# Design review of a minibinder against a Euzebya rhomboid-family protein

A tryptophan stood out in the site, next to a phenylalanine on a largely nonpolar helical surface rich in alanine and bordered by charged residues. The target was a rhomboid-family integral membrane protein from Euzebya, and the binder was a 63-residue minibinder.

Target sequence: MTHPLLRRVRSLVNPIGPLDVRLATAWRRLIRRHPALDALAVNTTDLGSMYTVAGAAGLLAALGRRRDAADLAIVGTAAWFIGQESKRVFNRRRPFEADPALERLIKPPTGSSFPSGHATVAAAMATLMTRRSAGGRRWPWTAIAVWVPLTRIHVGVHYPGDTAAGAVLGWSIARSVERLVTTTRD

Starting binder: DEEERRKRTFFFISFLRYLIARARGDRKKAEELLRILERFIRENGVDEETRSFFELFVIVFSR

Predicted complex (target, then binder):
Amino acid sequence: MTHPLLRRVRSLVNPIGPLDVRLATAWRRLIRRHPALDALAVNTTDLGSMYTVAGAAGLLAALGRRRDAADLAIVGTAAWFIGQESKRVFNRRRPFEADPALERLIKPPTGSSFPSGHATVAAAMATLMTRRSAGGRRWPWTAIAVWVPLTRIHVGVHYPGDTAAGAVLGWSIARSVERLVTTTRD
Amino acid sequence: DEEERRKRTFFFISFLRYLIARARGDRKKAEELLRILERFIRENGVDEETRSFFELFVIVFSR
């Protein structure tokens, strides 16, 4: 049985489909000609994984920033879970599943293409940590939030729309969770 | 399918509560939740990725 809200959300995503296919095809044709870019994307795409969240939290804790480490772990975990559960609402085929010419460079992820979990986690981390960083220390986080979506497109497992939606979702989760965590400390 | 969803939700909520307890410095609550999470993993299992980051977070926050 299809939930009425689910039908409305799906209708908002449908118009993105044709543009996404054209963009993924163009990316494959124009960008994915260089073997070094393939290796770079494959080896850095997990910057949007929970391993990065844990590693960053560990580093923050080691630097004496245990509160920031805990908040990062909370935001990242919420982003991961909500991202994974959001995939259950959609049934979008991934680029490599829909078109063999859009071959994947990594082990096939499970579940819906939409939204991108890595993009969600990367955006959530960056949103929190740019607010917790001063000056130039914000740039590595911003770079991760931009680079991770590009790697997901490059390795053939997500459309640009999947990553854009993931980024919006991750930003929203981070802003909501941070407000909640900050309020409860007072 | 529904039971698997309930298990995922229980683990996720318990894990968030553990992290929040650590963030607040509530050591007693954090240790209680850690025992619950470790028992859950023993009895039900979790996927390899989830187990890996759970263990890393426990290491980070148990010191």
């Amino acid at each position: 049985m299809t939930h009425p809200l689910l039908r409305r959300v799906r209708s908002l995503v449908n118009p993105i489909g044709p543009l996404d296919v054209r963009l993924a095809t163009a990316w494959r044709r124009l960008i994915r000609r260089h073997p070094a870019l393939d290796a770079l994307a494959v080896n850095t795409t997990d910057l949007g994984s929970m391993y990065t969240v844990a590693g960053a939290a560990g580093l923050l804790a080691a630097l004496g920033r245990r509160r920031d480490a805990a908040d990062l772990a909370i935001v990242g975990t919420a982003a991961w879970f909500i991202g994974q559960e959001s995939k259950r609402v959609f049934n979008r085929r991934r680029p490599f599943e829909a078109d063999p010419a859009l071959e994947r460079l990594i082990k096939p992820p499970t579940g819906s293409s939409f939204p991108s979990g890595h993009a969600t986690v990367a955006a959530a981390m960056a949103t929190l940590m740019t607010r917790r960083s001063a000056g130039g220390r914000r740039w590595p986080w911003t770079a991760i939030a931009v680079w991770v979506p590009l790697t997901r497109i490059h390795v053939g497992v997500h459309y640009p729309g999947d990553t854009a939606a993931g980024a919006v979702l991750g930003w929203s989760i981070a802003r909501s969770v941070e407000r909640l965590v900050t309020t409860t400390r007072d | 399918d529904e039971e698997e969803r309930r298990k995922r939700t229980f683990f996720f909520i318990s894990f968030l509560r553990y992290l929040i307890a650590r963030a607040r410095g509530d050591r007693k609550k954090a240790e209680e939740l850690l025992r619950i999470l470790e028992r859950f993993i023993r009895e039900n299992g979790v996927d390899e990725e989830t187990r890996s980051f759970f263990e890393l977070f426990v290491i980070v926050f148990s010191r």

All structures and binding changes were predicted by computation, and none was checked by measurement.

Initially, the binder's first helix lay along the target from Ala73 to Arg88. Its third helix covered target residues from Met50 to Gly58 and reached Arg66, Ala69, Ala70, Ala73 and Trp80. Every swap below names a binder position and was made on the best design so far.

1. Asp1Glu + Phe15Leu + Leu16Arg + Glu49Asn changed a free terminal residue and three that touched target Thr77, Ile74 or Tyr51. Given these swaps, the binder was expected to bind far worse, and no reliable pose emerged. Placing arginine's charge against target Ile74 was one plausible cause.

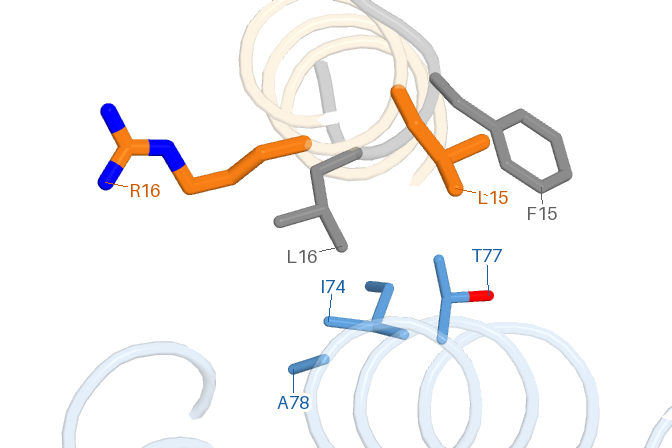
Leu16Arg + Phe15Leu are overlaid on the earlier pose, with old side chains gray, new ones orange, and target Ile74, Thr77 and Ala78 blue. Throughout, dashed lines are the polar contacts of just the one model drawn; only those that persist from model to model count as bonds in the text.

2. In Asp1Glu + Arg5Tyr + Leu16Phe + Val60Gly, the first two positions lacked steady partners, while Leu16 had touched target Ile74 and Thr77, and Val60 target Gly58 and Arg66. The swaps sharply reduced predicted affinity and left the pose uncertain. Crowding by phenylalanine or helix loosening by glycine may have contributed.

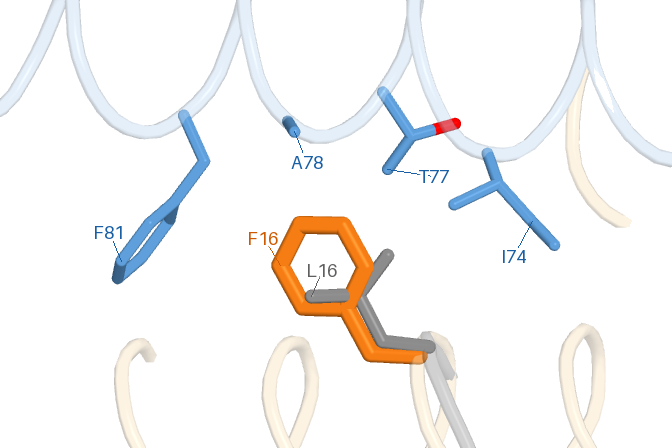
Leu16Phe is shown beside target Ile74, Thr77, Ala78 and Phe81.

3. Arg5His replaced an arginine with no stable target contact. Relative to the start, modelled binding was about unchanged, and the swap was not kept. Histidine hydrogen-bonded to target Glu85 and leaned on Arg88, but these added contacts brought no evident benefit.

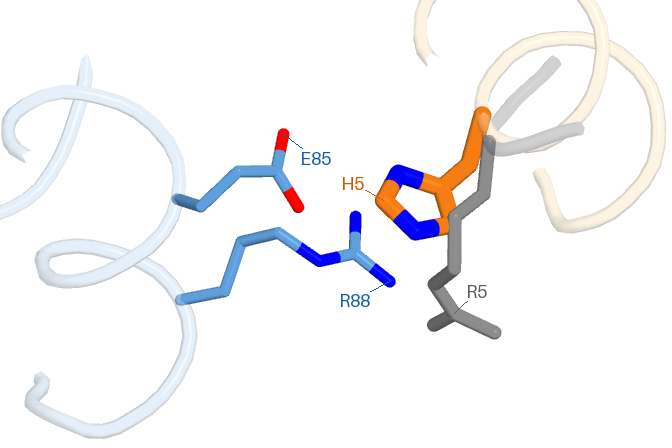
Arg5His is shown with target Glu85 and Arg88.

4. Arg5His + Thr9Val + Phe12Met altered the same arginine, a threonine grazing target Phe81, and a phenylalanine against target Thr77, Ala78 and Phe81. Together they produced a predicted gain in binding and were carried forward. His5 again met target Glu85 and Arg88, Val9 settled on target Phe81, and Met12 reached target Trp80 and Phe81. Since Arg5His alone had been neutral, better nonpolar packing around these rings was the likely explanation.

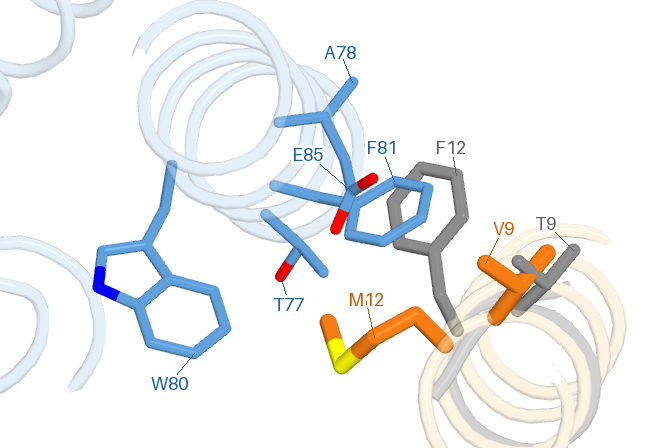
Phe12Met + Thr9Val appear near target Thr77, Ala78, Trp80 and Phe81.

5. His5Tyr + Met12Val + Thr50Ile + Ser52Trp changed residues touching target Glu85 and Arg88, Trp80 and Phe81, Trp80 faintly, and Tyr51, respectively. This mutant was predicted to bind far worse and could not be placed reliably. Valine may have lacked methionine's reach, or the larger rings may have clashed.

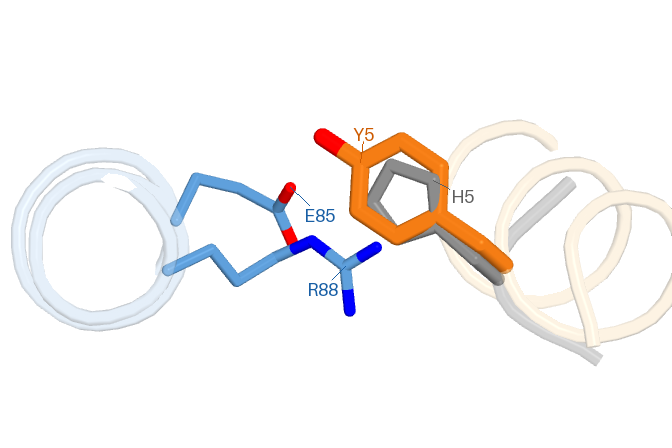
His5Tyr is overlaid on the earlier pose beside target Glu85 and Arg88.

6. Ile20Glu + Glu49Asp + Phe53Gln replaced an isoleucine on target Ile74, a glutamate brushing target Tyr51 and Trp80, and a phenylalanine on target Met50 and Trp80. The combination reduced computed affinity. Glu20 and Gln53 kept their predecessors' partners, and Glu20 added a salt bridge to target Arg185, while Asp49 had no steady contact. The cost of burying polar groups perhaps outweighed the bridge.

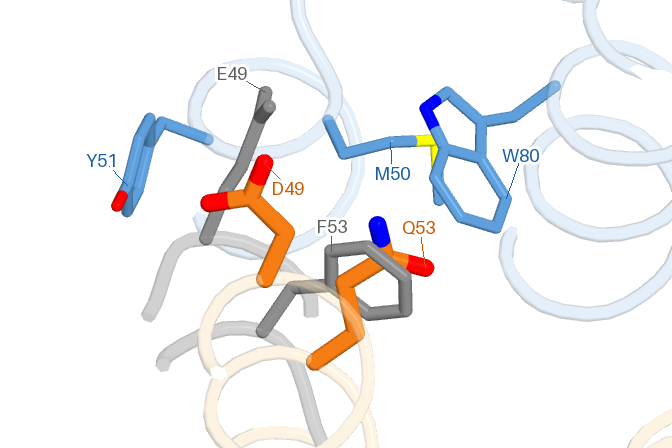
Phe53Gln + Glu49Asp are shown with target Met50, Tyr51 and Trp80.

7. Phe15Tyr + Glu49Asp + Phe57Leu changed a ring on target Thr77, the same glutamate, and a ring among target Met50, Val53, Ala54 and Ala73. Against the best design so far, predicted binding deteriorated greatly. Tyr15 kept its contact and Asp49 hydrogen-bonded to target Tyr51, but Leu57 missed target Met50 and Val53, suggesting an underfilled hollow.

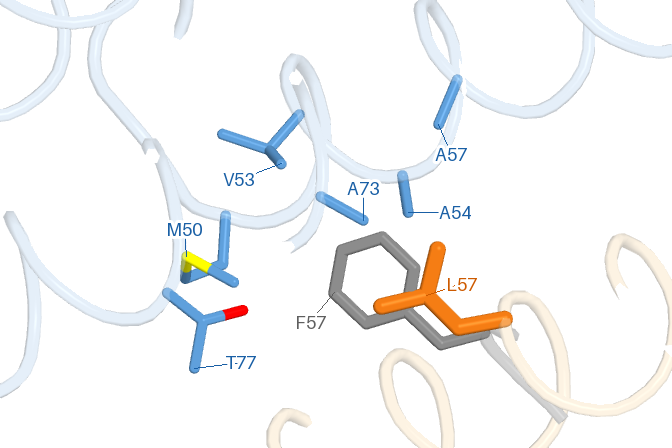
Phe57Leu appears among target Met50, Val53, Ala54 and Ala73.

8. His5Asn + Ile20Ser + Val60Pro + Phe61Leu replaced the respective partners of target Glu85 and Arg88, of Ile74, of Gly58, and of Ala69, Ala70 and Ala73. It produced a large loss in modelled binding. The binder shifted, and of the four only Ser20 still grazed the target. Smaller side chains and a proline within a helix probably undermined the fit.

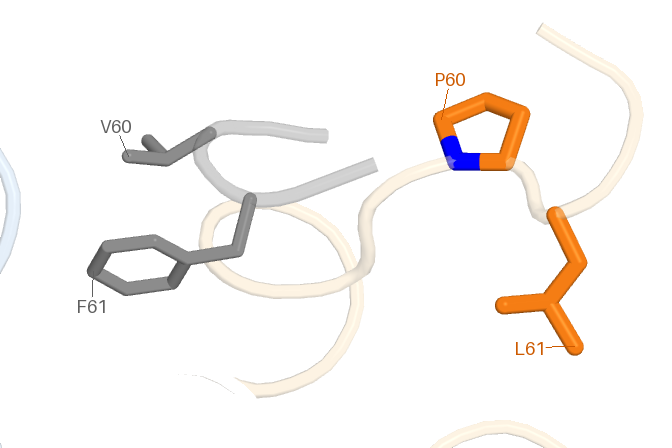
Phe61Leu + Val60Pro are shown with the old binder overlaid on the new pose.

9. Phe15Ile + Leu16Ala + Leu19Glu + Glu49Lys changed three residues that together covered target Ala73, Ile74, Thr77 and Ala78, plus the glutamate near target Tyr51. The resulting binder was expected to bind far worse, and its placement was unresolved. Lost nonpolar bulk and added charge on the first helix were likely reasons.

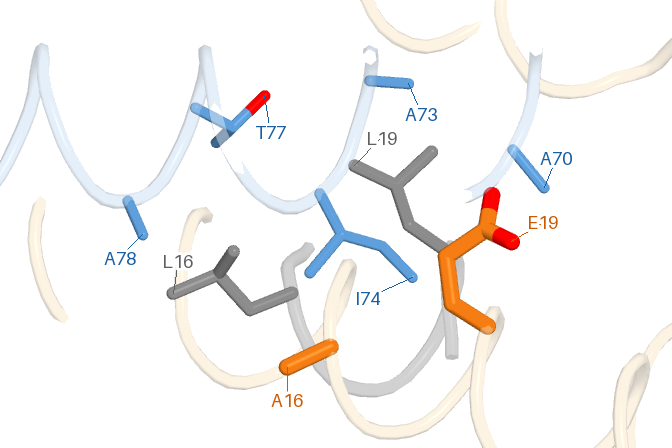
Leu19Glu + Leu16Ala are overlaid on the earlier pose near target Ala73, Ile74, Thr77 and Ala78.

10. Leu19Lys changed only the leucine resting on target Ala73, Ile74 and Thr77. The swap greatly reduced predicted affinity, leaving no dependable pose. This patch offered no countercharge, so burying lysine was probably costly.

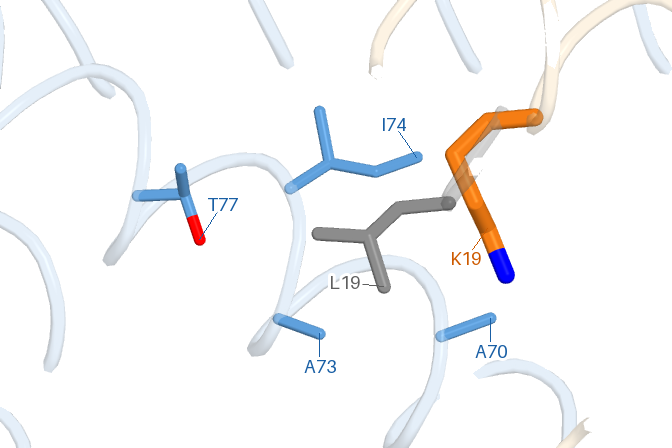
Leu19Lys is shown with target Ala70, Ala73, Ile74 and Thr77.

11. Val60Ile lengthened the side chain lying against target Gly58. Compared with the best design so far, computed binding improved, and the swap was kept. Isoleucine also reached target Ala57, its extra carbon apparently filling space above these small residues.

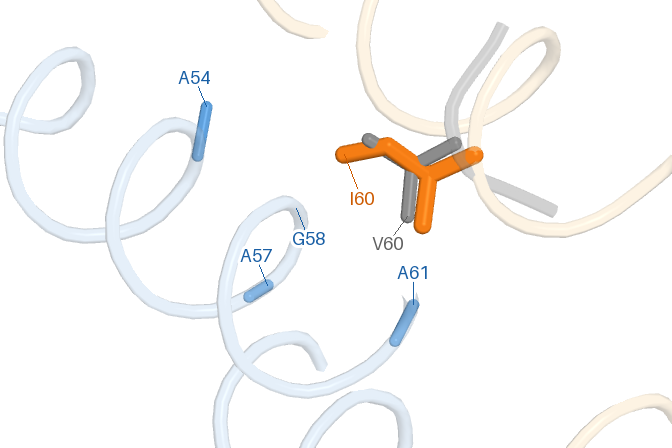
Val60Ile appears beside target Ala54, Ala57, Gly58 and Ala61.

12. In Arg8Met + Ala23Asn + Glu48Asp + Phe53Ala, Arg8 had formed a salt bridge with target Glu85, and Ala23 a backbone hydrogen bond with target Arg185. Glu48 had no steady partner, and Phe53 had touched target Met50 and Trp80. The set produced a predicted gain in binding and was carried forward. Met8 lost the bridge, Asn23 lay on target Ala70 and Ile74, Asp48 brushed target Tyr51, and Ala53 retained target Met50. Binder Glu2 gained a salt bridge, and His5 a hydrogen bond, to target Arg88. These gains may have outweighed the losses, though no single swap could be credited.

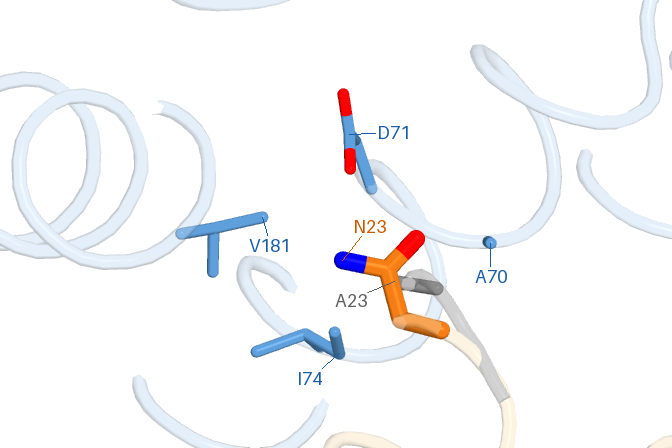
Ala23Asn is shown with target Ala70, Asp71, Ile74 and Val181.

13. Glu2Arg + Leu16Phe + Ile60Ser + Phe61Leu altered the bridge to target Arg88 and nonpolar contacts that included target Ala78, Gly58 and Ala69, respectively. With these swaps, the binder was predicted to bind far worse and had no credible pose. Charge repulsion and disrupted packing were both possible causes.

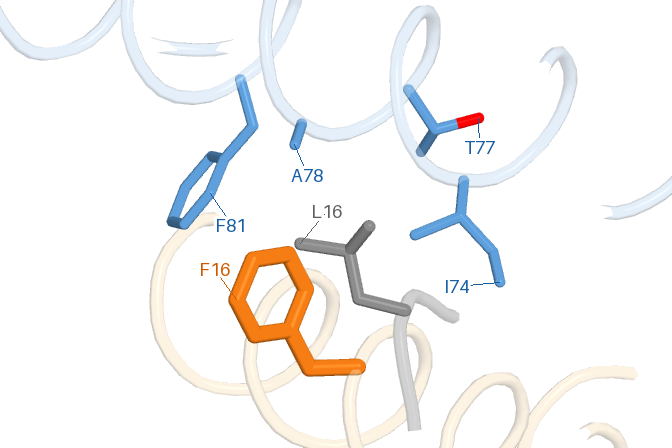
Leu16Phe is overlaid on the earlier pose near target Ile74, Thr77, Ala78 and Phe81.

14. Glu2Asp + Leu19Phe + Asp48Glu changed the same bridge, the leucine on target Ala73, Ile74 and Thr77, and a faint contact with target Tyr51. The swaps strongly reduced modelled affinity, and the pose became uncertain. Phenylalanine may have been too bulky here, although it was not tested alone.

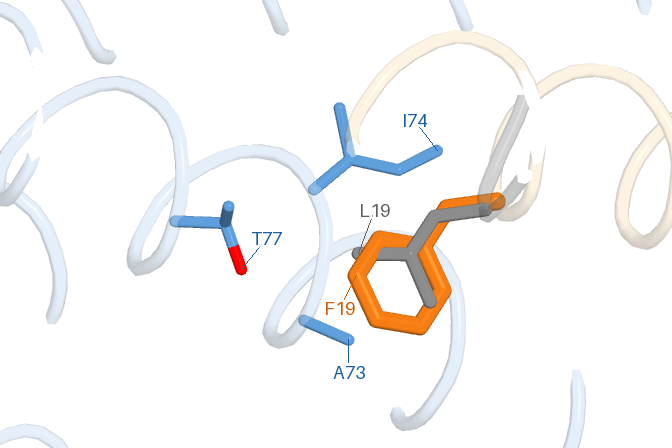
Leu19Phe appears beside target Ala73, Ile74 and Thr77.

15. Leu19Ser put a small polar residue where leucine had covered target Ala73, Ile74 and Thr77. Relative to the best design so far, predicted binding deteriorated severely, with no trustworthy placement. Since serine is uncharged, losing leucine's nonpolar packing seemed sufficient to explain this.

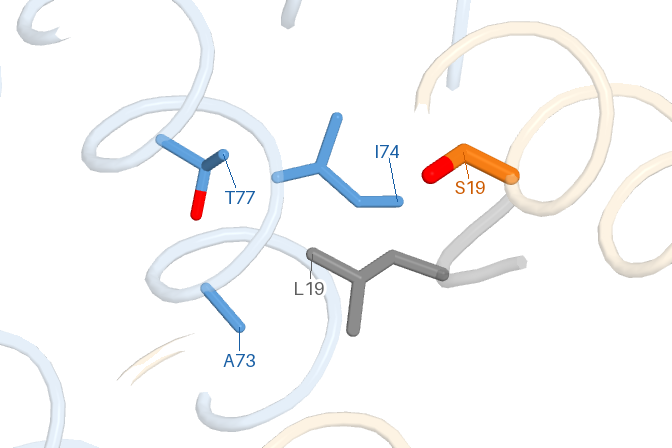
Leu19Ser is shown with target Ala73, Ile74 and Thr77.

16. In Ile13Glu + Arg24Ala + Asp48Ser + Glu49Lys, the first three positions had touched target Phe81, Thr184 and, lightly, Tyr51. Glu49 had nestled among target Ser49, Met50, Tyr51 and Trp80, hydrogen-bonding to the Met50 backbone. The mutant produced a large loss in computed binding. Glu13 stayed on target Phe81, Ala24 only grazed target Thr184, Ser48 disengaged, and Lys49 kept only target Tyr51. The lost hydrogen bond and a charge against an aromatic ring plausibly contributed.

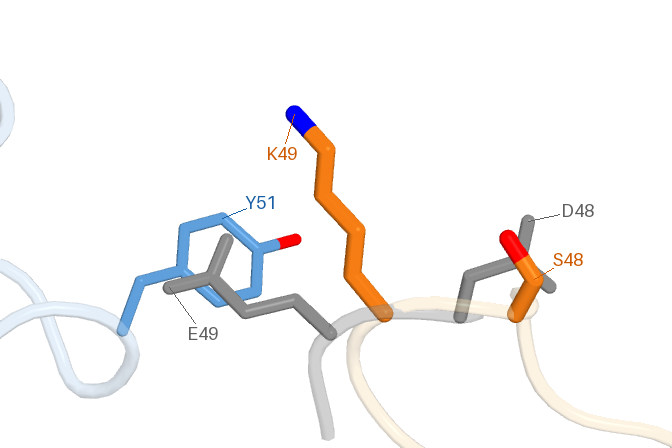
Glu49Lys + Asp48Ser appear near target Tyr51, with the old binder overlaid on the new pose.

17. Asp48Ala + Glu49Asp + Phe57Ser + Phe61Trp changed both acids beside target Tyr51 and the rings over target Ala54 and Ala69. So modified, the binder was expected to bind far worse, and no pose was convincing. Serine may have left a cavity while tryptophan crowded the target's alanines.

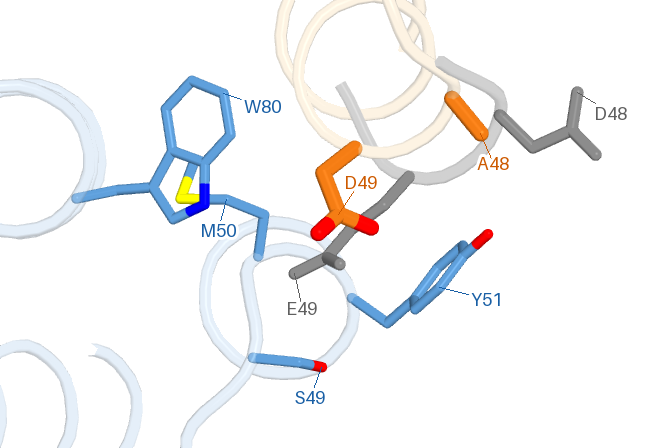
Glu49Asp + Asp48Ala are shown with target Ser49, Met50, Tyr51 and Trp80.

Mutant 12 was the best overall, with a confidently modelled interface and far better predicted binding than the start. It carried Arg5His + Arg8Met + Thr9Val + Phe12Met + Ala23Asn + Glu48Asp + Phe53Ala + Val60Ile.

Final binder: DEEEHRKMVFFMISFLRYLIARNRGDRKKAEELLRILERFIRENGVDDETRSAFELFVIIFSR

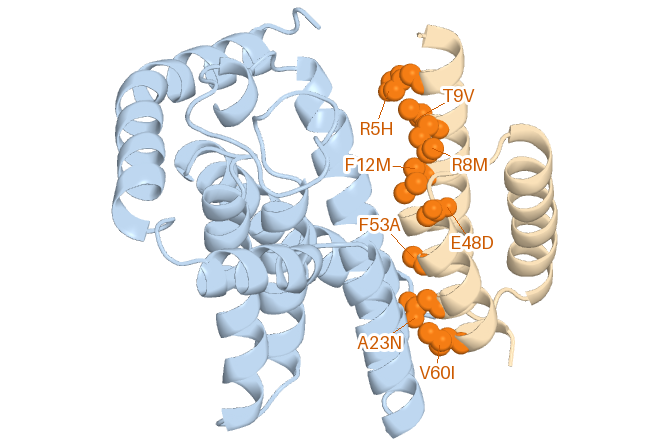
The final complex shows the target in pale blue and the binder in pale orange, with side chains changed from the start as orange spheres.

The predictions favored closely fitted nonpolar side chains on both contacting helices. Single swaps gave the clearest evidence, supporting binder Leu19 against target Ala73, Ile74 and Thr77, and binder Ile60 over target Ala57 and Gly58. Grouped swaps gave weaker support for binder Val9 and Met12 beside target Phe81, and for retaining binder Leu16, Phe57 and Phe61. Binder position 53 accepted alanine in combination with other swaps.

At the edges, the favored design placed binder Glu2 by target Arg88, binder His5 by target Glu85 and Arg88, and binder Glu49 at the target's Met50 backbone. The predictions disfavored charged or small polar residues at binder position 19 and, less certainly, aromatic rings at 16 or 19, smaller residues at 57, and glycine, proline or serine at 60.